User: The target is a DUF1236 domain-containing protein from Aurantimonadaceae.

Target sequence: MIRRFGLVAALTFGLAGAATAQSSIYDYALQHPTEDAALTTPPSLGASVPQNVQLHQADDGNGVYGYFFYDGRPVIVDLGTRSIVRIG

Starting minibinder: SRRKRRRIRRLIRRLLSILRREARGNPAAEEIVEEYYRAFEEDPYAYERILRLLMNLVPGMSNEESKREAERIIKEIEALD

Modelled complex:
């Protein structure tokens, strides 16, 4: 069996790197706001994002984080796991 | 079991303490760790989502002693699950 879990490690950042990348996509989202996502449950840290929610990326991003808006605030998502990592 | 889950919650608090130490001196990193700590303590019985987020931060840790300690904690949690 091919170990697919281990291949994500090439895209992971250390704590400082994660902080920088999350801040960068958060700032991008503030400059590129979108309609609030149609969620039936408020977003929470670590929750999976339903497939019907469109995730947006920065034009010059590296494909690690994306975002959507909820209640007028950006929510940052790890694109590899589709899990919420920051709520603005 | 309740005993296993209580042990897991204690191990998660230790993992959070290690990550706080790693984050010291970096305000953005400190904010991430404190946000995850608050989320964990708001509902410690539903720890699985927060644990997953914490585990994702460990491979990139720069302090090797702290990283090995965090990895040992994660292995212990996995053995209890």
């Amino acid at each position: 069996m091919i170990r697919r879990f281990g291949l994500v490690a090439a895209l992971t950042f250390g704590l400082a790197g994660a902080a920088t990348a999350q801040s960068s996509i958060y700032d991008y989202a503030l400059q590129h706001p979108t309609e609030d996502a149609a969620l039936t449950t408020p977003p929470s840290l670590g929750a999976s994002v339903p497939q019907n929610v469109q995730l947006h990326q920065a034009d010059d991003g590296n494909g690690v984080y994306g975002y959507f808006f909820y209640d007028g605030r950006p929510v940052i998502v790890d694109l590899g796991t589709r899990s919420i990592v920051r709520i603005g | 079991s309740r005993r296993k889950r209580r042990r897991i919650r204690r191990l998660i608090r230790r993992l959070l303490s290690i990550l706080r130490r790693e984050a010291r001196g970096n305000p953005a990193a400190e904010e991430i760790v404190e946000e995850y700590y608050r989320a964990f303590e708001e509902d410690p019985y539903a720890y699985e989502r927060i644990l997953r987020l914490l585990m994702n931060l460990v491979p990139g840790m720069s302090n090797e002693e702290s990283k090995r300690e965090a990895e040992r904690i994660i292995k212990e949690i996995e053995a209890l699950d």

Reply: Every structure and effect on binding described here comes from computation, not experiment.

User: What does N56L do in the binder's third helix?

Reply: The modelled interface improves, so this candidate becomes the running best. N56 only grazes the target's T12, F13 and T81, whereas leucine rests against target D78. Its nonpolar side chain probably fits the aliphatic part of that strand residue more closely.

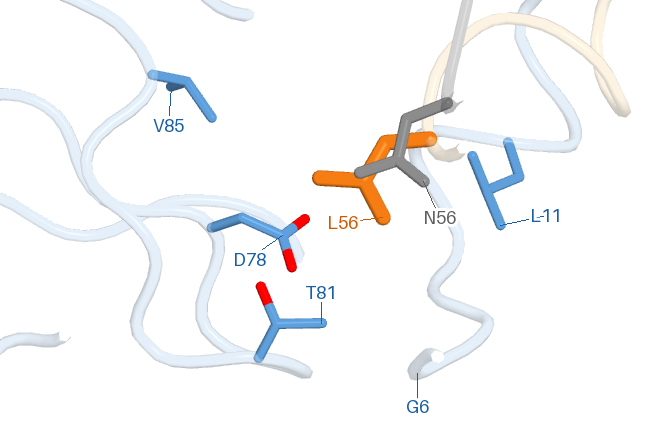
N56L near target D78 and T81, with the old side chain gray, the new one orange and target residues blue. Here and below, any dashes link polar atoms that lie close in one sampled model; a bond that most other predictions lack is treated as absent in the text.

User: And L53S, in the same helix?

Reply: It is far less likely to bind, by the model, and is dropped. L53 nestles against the target's L45, G46 and V85, but with serine the binder has no reliable placement. A small polar group presumably leaves this hydrophobic patch unfilled.

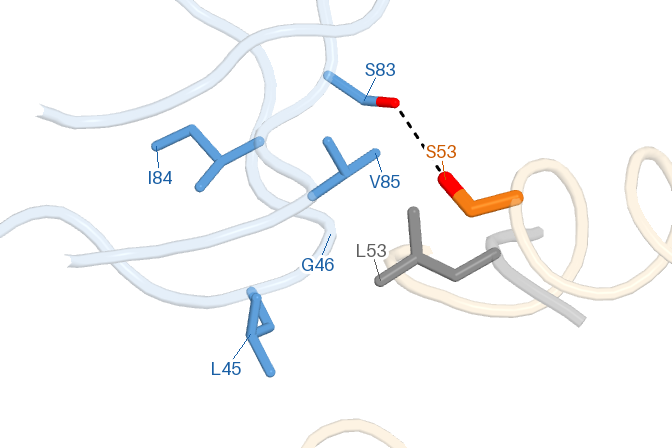
L53S beside target L45, G46 and V85.

User: What about E31Q in helix 2?

Reply: Predicted binding is essentially unchanged, and the running best stays. E31 forms a salt bridge with target R86 in the starting design, but has no stable partner in the running best. Glutamine merely brushes R86, so the charge seems dispensable.

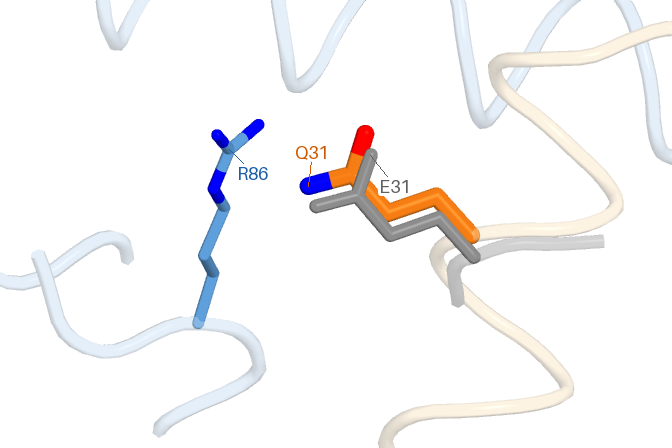
E31Q near target R86.

User: How does L53P fare?

Reply: It is predicted to bind far worse and is discarded. Leucine's contacts with target L45, G46 and V85 give way to an uncertain binding mode. Proline lacks leucine's reach and may also distort helix 3.

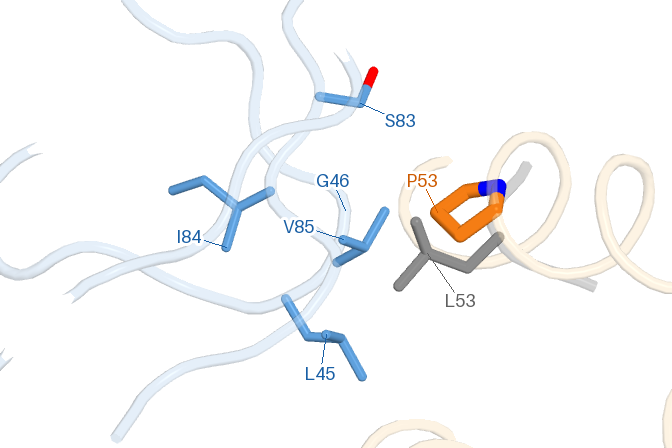
L53P beside target L45, G46 and V85.

User: Does E78D in helix 4 matter?

Reply: It is about equal by the score and is not kept. Neither side chain holds a lasting contact with the target, and shortening it preserves the charge.

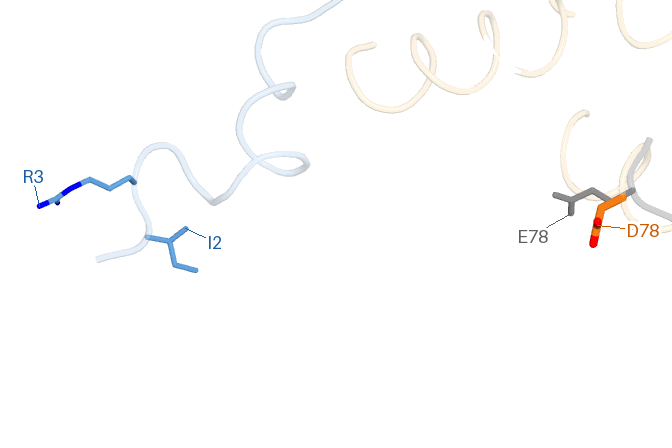
E78D with target I2 and R3.

User: What if R49E and L56Q come together in helix 3?

Reply: The modelled interface deteriorates sharply, so both are dropped. Glutamate still lies against target G46 and A47 but loses R49's hydrogen bond to target S44. Glutamine only skims target D78 and T81, giving up leucine's closer fit. A new contact between binder A28 and target A19 does not compensate. Either mutation, or both, could be responsible.

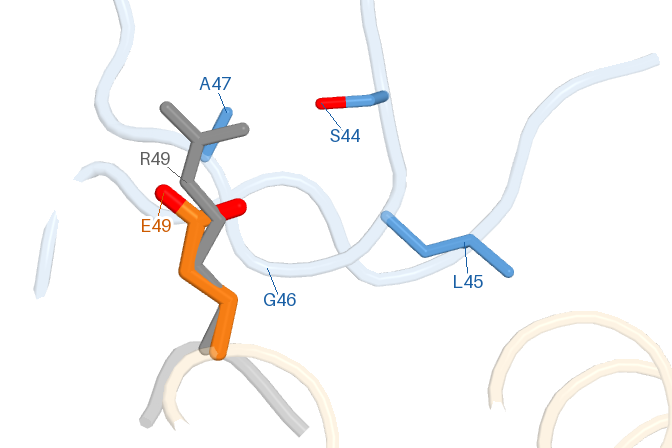
R49E beside target S44, L45, G46 and A47.

User: And L56V alone?

Reply: Predicted binding is reduced, and leucine stays. Valine scarcely reaches target D78 and T81, and binder N26 loses its contact with target A16. Being nonpolar is apparently not enough here, and leucine's extra length probably matters.

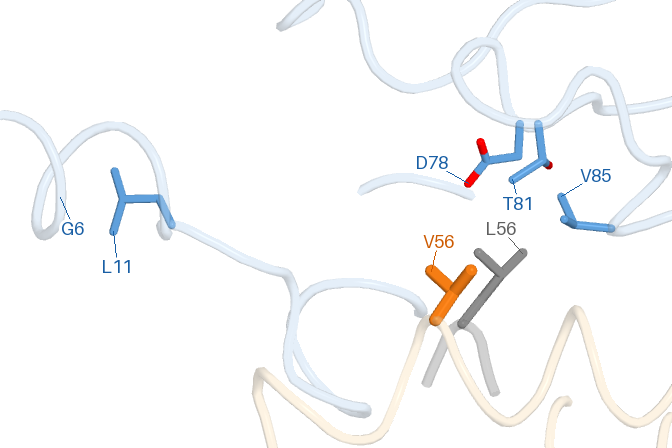
L56V near target D78 and T81.

User: What happens with E35K in helix 2?

Reply: This candidate is far inferior by the score and is set aside. E35 leans on target L45, while the lysine variant cannot be placed with confidence. Repulsion from the nearby target R86 is one possible cause, though the contacts do not establish it.

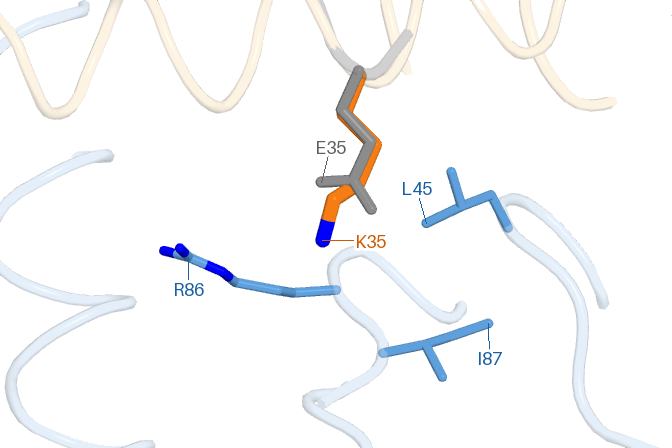
E35K laid onto the earlier design's pose, with target L45, R86 and I87.

User: How about E22Y in helix 1?

Reply: It is predicted to bind much worse, so glutamate remains. Both side chains sit against target L15, and the contacts do not explain the drop.

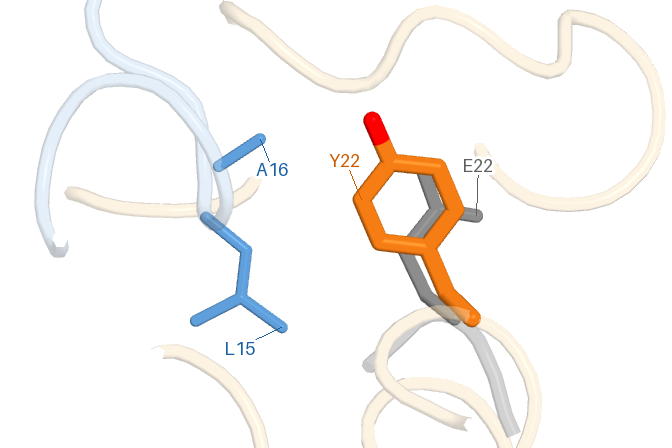
E22Y beside target L15 and A16.

User: What do N26D, in the loop after helix 1, and R49Q do together?

Reply: The pair is less likely to bind, by the model, and is not retained. Aspartate loosens N26's contact with target A16. Glutamine stays against target G46 and A47 without arginine's hydrogen bond to target S44, and binder E22 slips off target L15. The two mutations' effects cannot be separated.

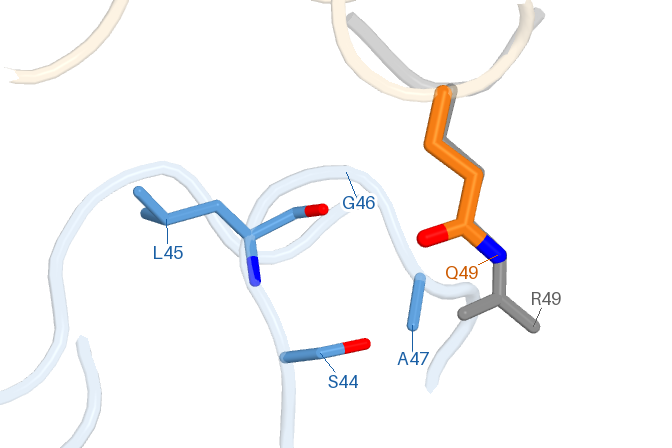
R49Q beside target S44, L45, G46 and A47.

User: What does I32M do in helix 2?

Reply: Predicted binding is greatly improved, making this the running best. Isoleucine touches target A19, while methionine reaches both A19 and L15, although binder L57 loses its own contact with L15. A longer, flexible side chain plausibly follows this nonpolar face of the target's helix better.

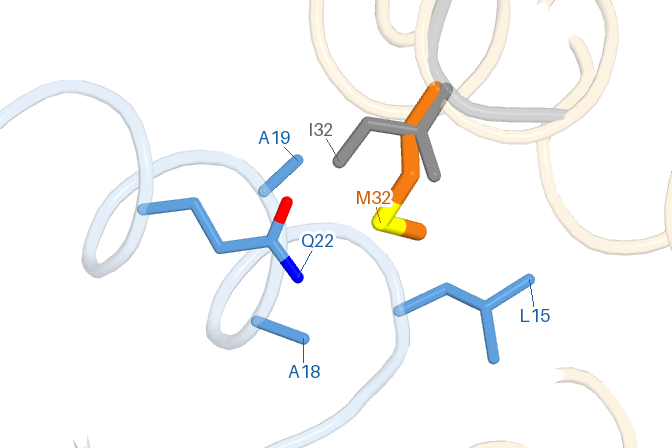
I32M with target L15, A18, A19 and Q22.

User: And A28E in helix 2 with G60L in helix 3?

Reply: The candidate is superior by the score, and both mutations join the running best. A28 hardly meets target A19, whereas glutamate hydrogen-bonds to target T20. G60 only grazes target A10 and G14, whereas leucine settles against G14 and forms a backbone-to-backbone hydrogen bond with it.

Elsewhere, binder L57 regains target L15 as M32 lets go of it, and binder R49 trades its hydrogen bond with target S44 for one to the backbone of target L45. Both new residues add plausible anchors, but neither can take the credit alone.

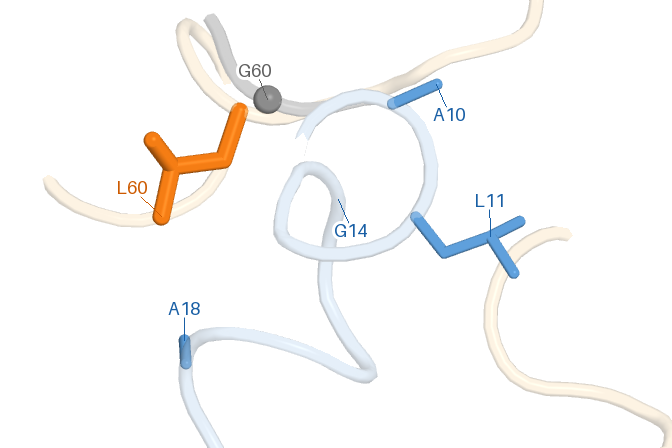
G60L with target A10, L11, G14 and A18.

User: What about N63D, in the loop after helix 3?

Reply: It is predicted to bind worse and is dropped. Neither residue has a steady partner on the target, yet binder R49 loses its hydrogen bond to the backbone of target L45. Any effect is presumably indirect.

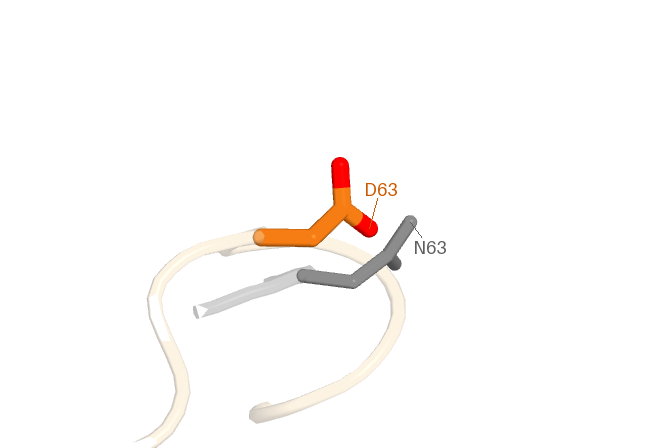
N63D, with no target residue close enough to be drawn.

User: How does L53E compare?

Reply: Predicted binding is severely reduced, so leucine stays. As with serine and proline, no dependable binding mode emerges. Burying a charge against target L45, G46 and V85 would be costly, and all three substitutions suggest that this patch needs a sizeable hydrophobic side chain.

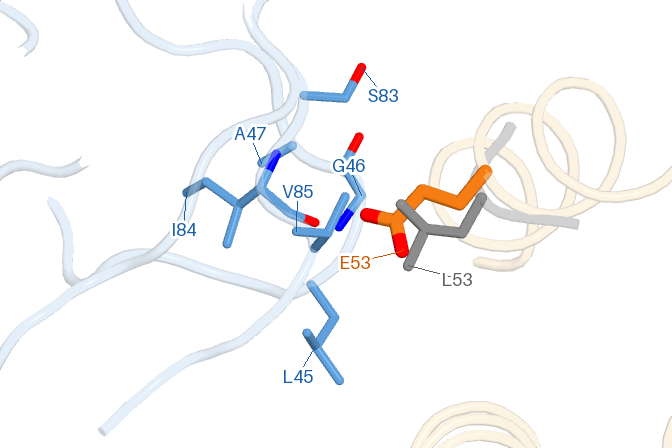
L53E laid onto the earlier design's pose, with target L45, G46 and V85.

User: What comes of E22M in helix 1 with I50Y in helix 3?

Reply: The modelled interface deteriorates greatly, and neither is kept. Methionine has a fainter contact with target L15 than E22 does. Tyrosine, like I50, only brushes target L45, and binder E35 loses its hold on that residue. The ring might disturb neighbouring side chains, but either mutation could cause the decline.

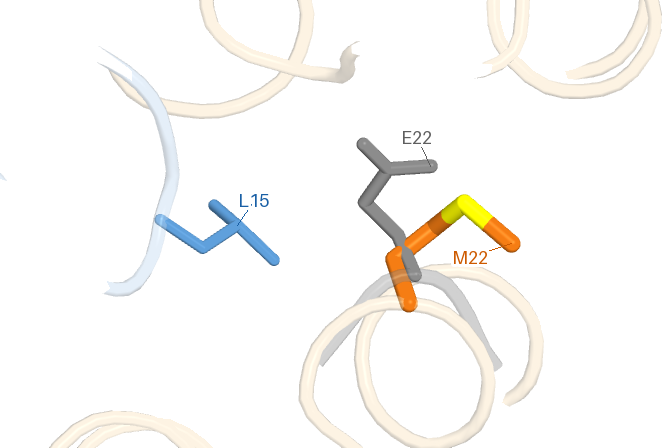
E22M beside target L15.

User: And S62Q, in the loop after helix 3?

Reply: Predicted binding is about the same, so the running best stands. Glutamine lies against target G14, which serine only skims, but the closer contact brings no evident benefit.

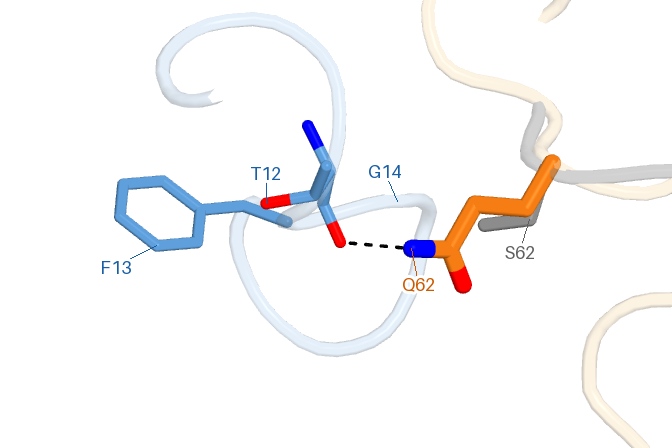
S62Q near target T12, F13 and G14.

User: What about A23R in helix 1 with R52Y in helix 3?

Reply: This candidate is much less likely to bind, by the model, and is discarded. Binder position 23 remains at the fringe of target L15. Tyrosine gives up R52's hydrogen bond to the backbone of target G46 and rests on target T81 and S83 instead. Binder L56 loses target D78, and binder R49 switches from the backbone of target L45 back to S44. The ring may unsettle this region, though its effect is not isolated from A23R.

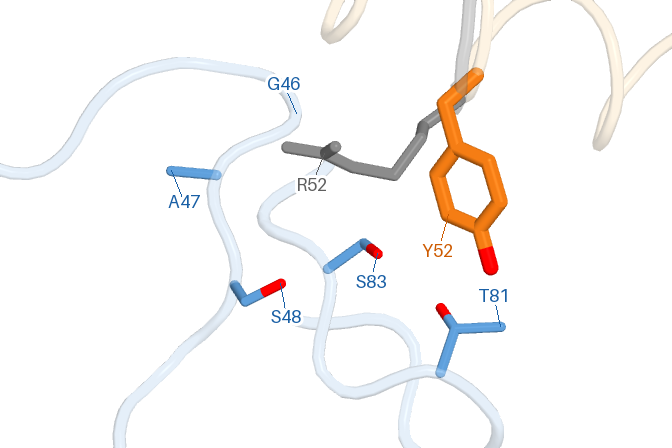
R52Y with target G46, A47, T81 and S83.

User: Which design is best overall?

Reply: The one carrying A28E, I32M, N56L and G60L. It is predicted to bind far better than the starting design, with a confidently modelled interface.

Final sequence: SRRKRRRIRRLIRRLLSILRREARGNPEAEEMVEEYYRAFEEDPYAYERILRLLMLLVPLMSNEESKREAERIIKEIEALD

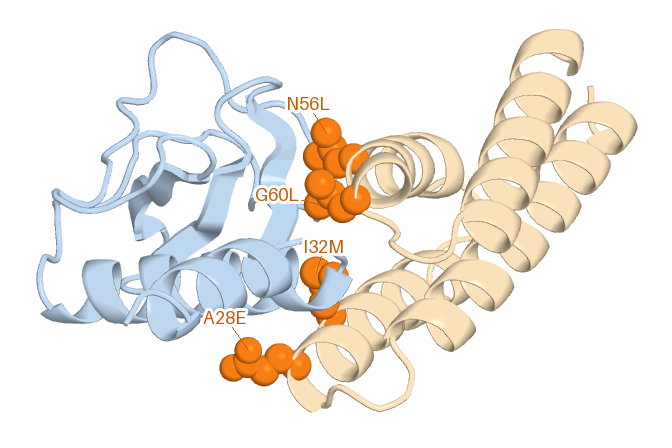
The whole final complex, with the target pale blue, the binder pale orange and side chains that differ from the start as orange spheres.

User: What does this target want from a binder?

Reply: The predictions favor nonpolar cover for two patches. At target L45, G46 and V85, binder L53 is central, joined by E35 and by Y36, which also hydrogen-bonds to the V85 backbone. Along the target's helix, binder L19, E22, A29 and L57 surround L15, while flexible M32 covers A19. Beside target D78, binder position 56 does best with leucine among the residues tried.

Hydrogen bonds border these patches: binder R49 and R52 reach the backbone of target L45 and G46, E28 reaches target T20, and the L60 backbone meets target G14. Support for those four choices comes only from paired mutations.

The predictions argue against serine, proline or glutamate at binder position 53, lysine at 35, tyrosine at 22, valine at 56 and aspartate at 63. Conservative changes at binder positions 31, 62 and 78 make little difference.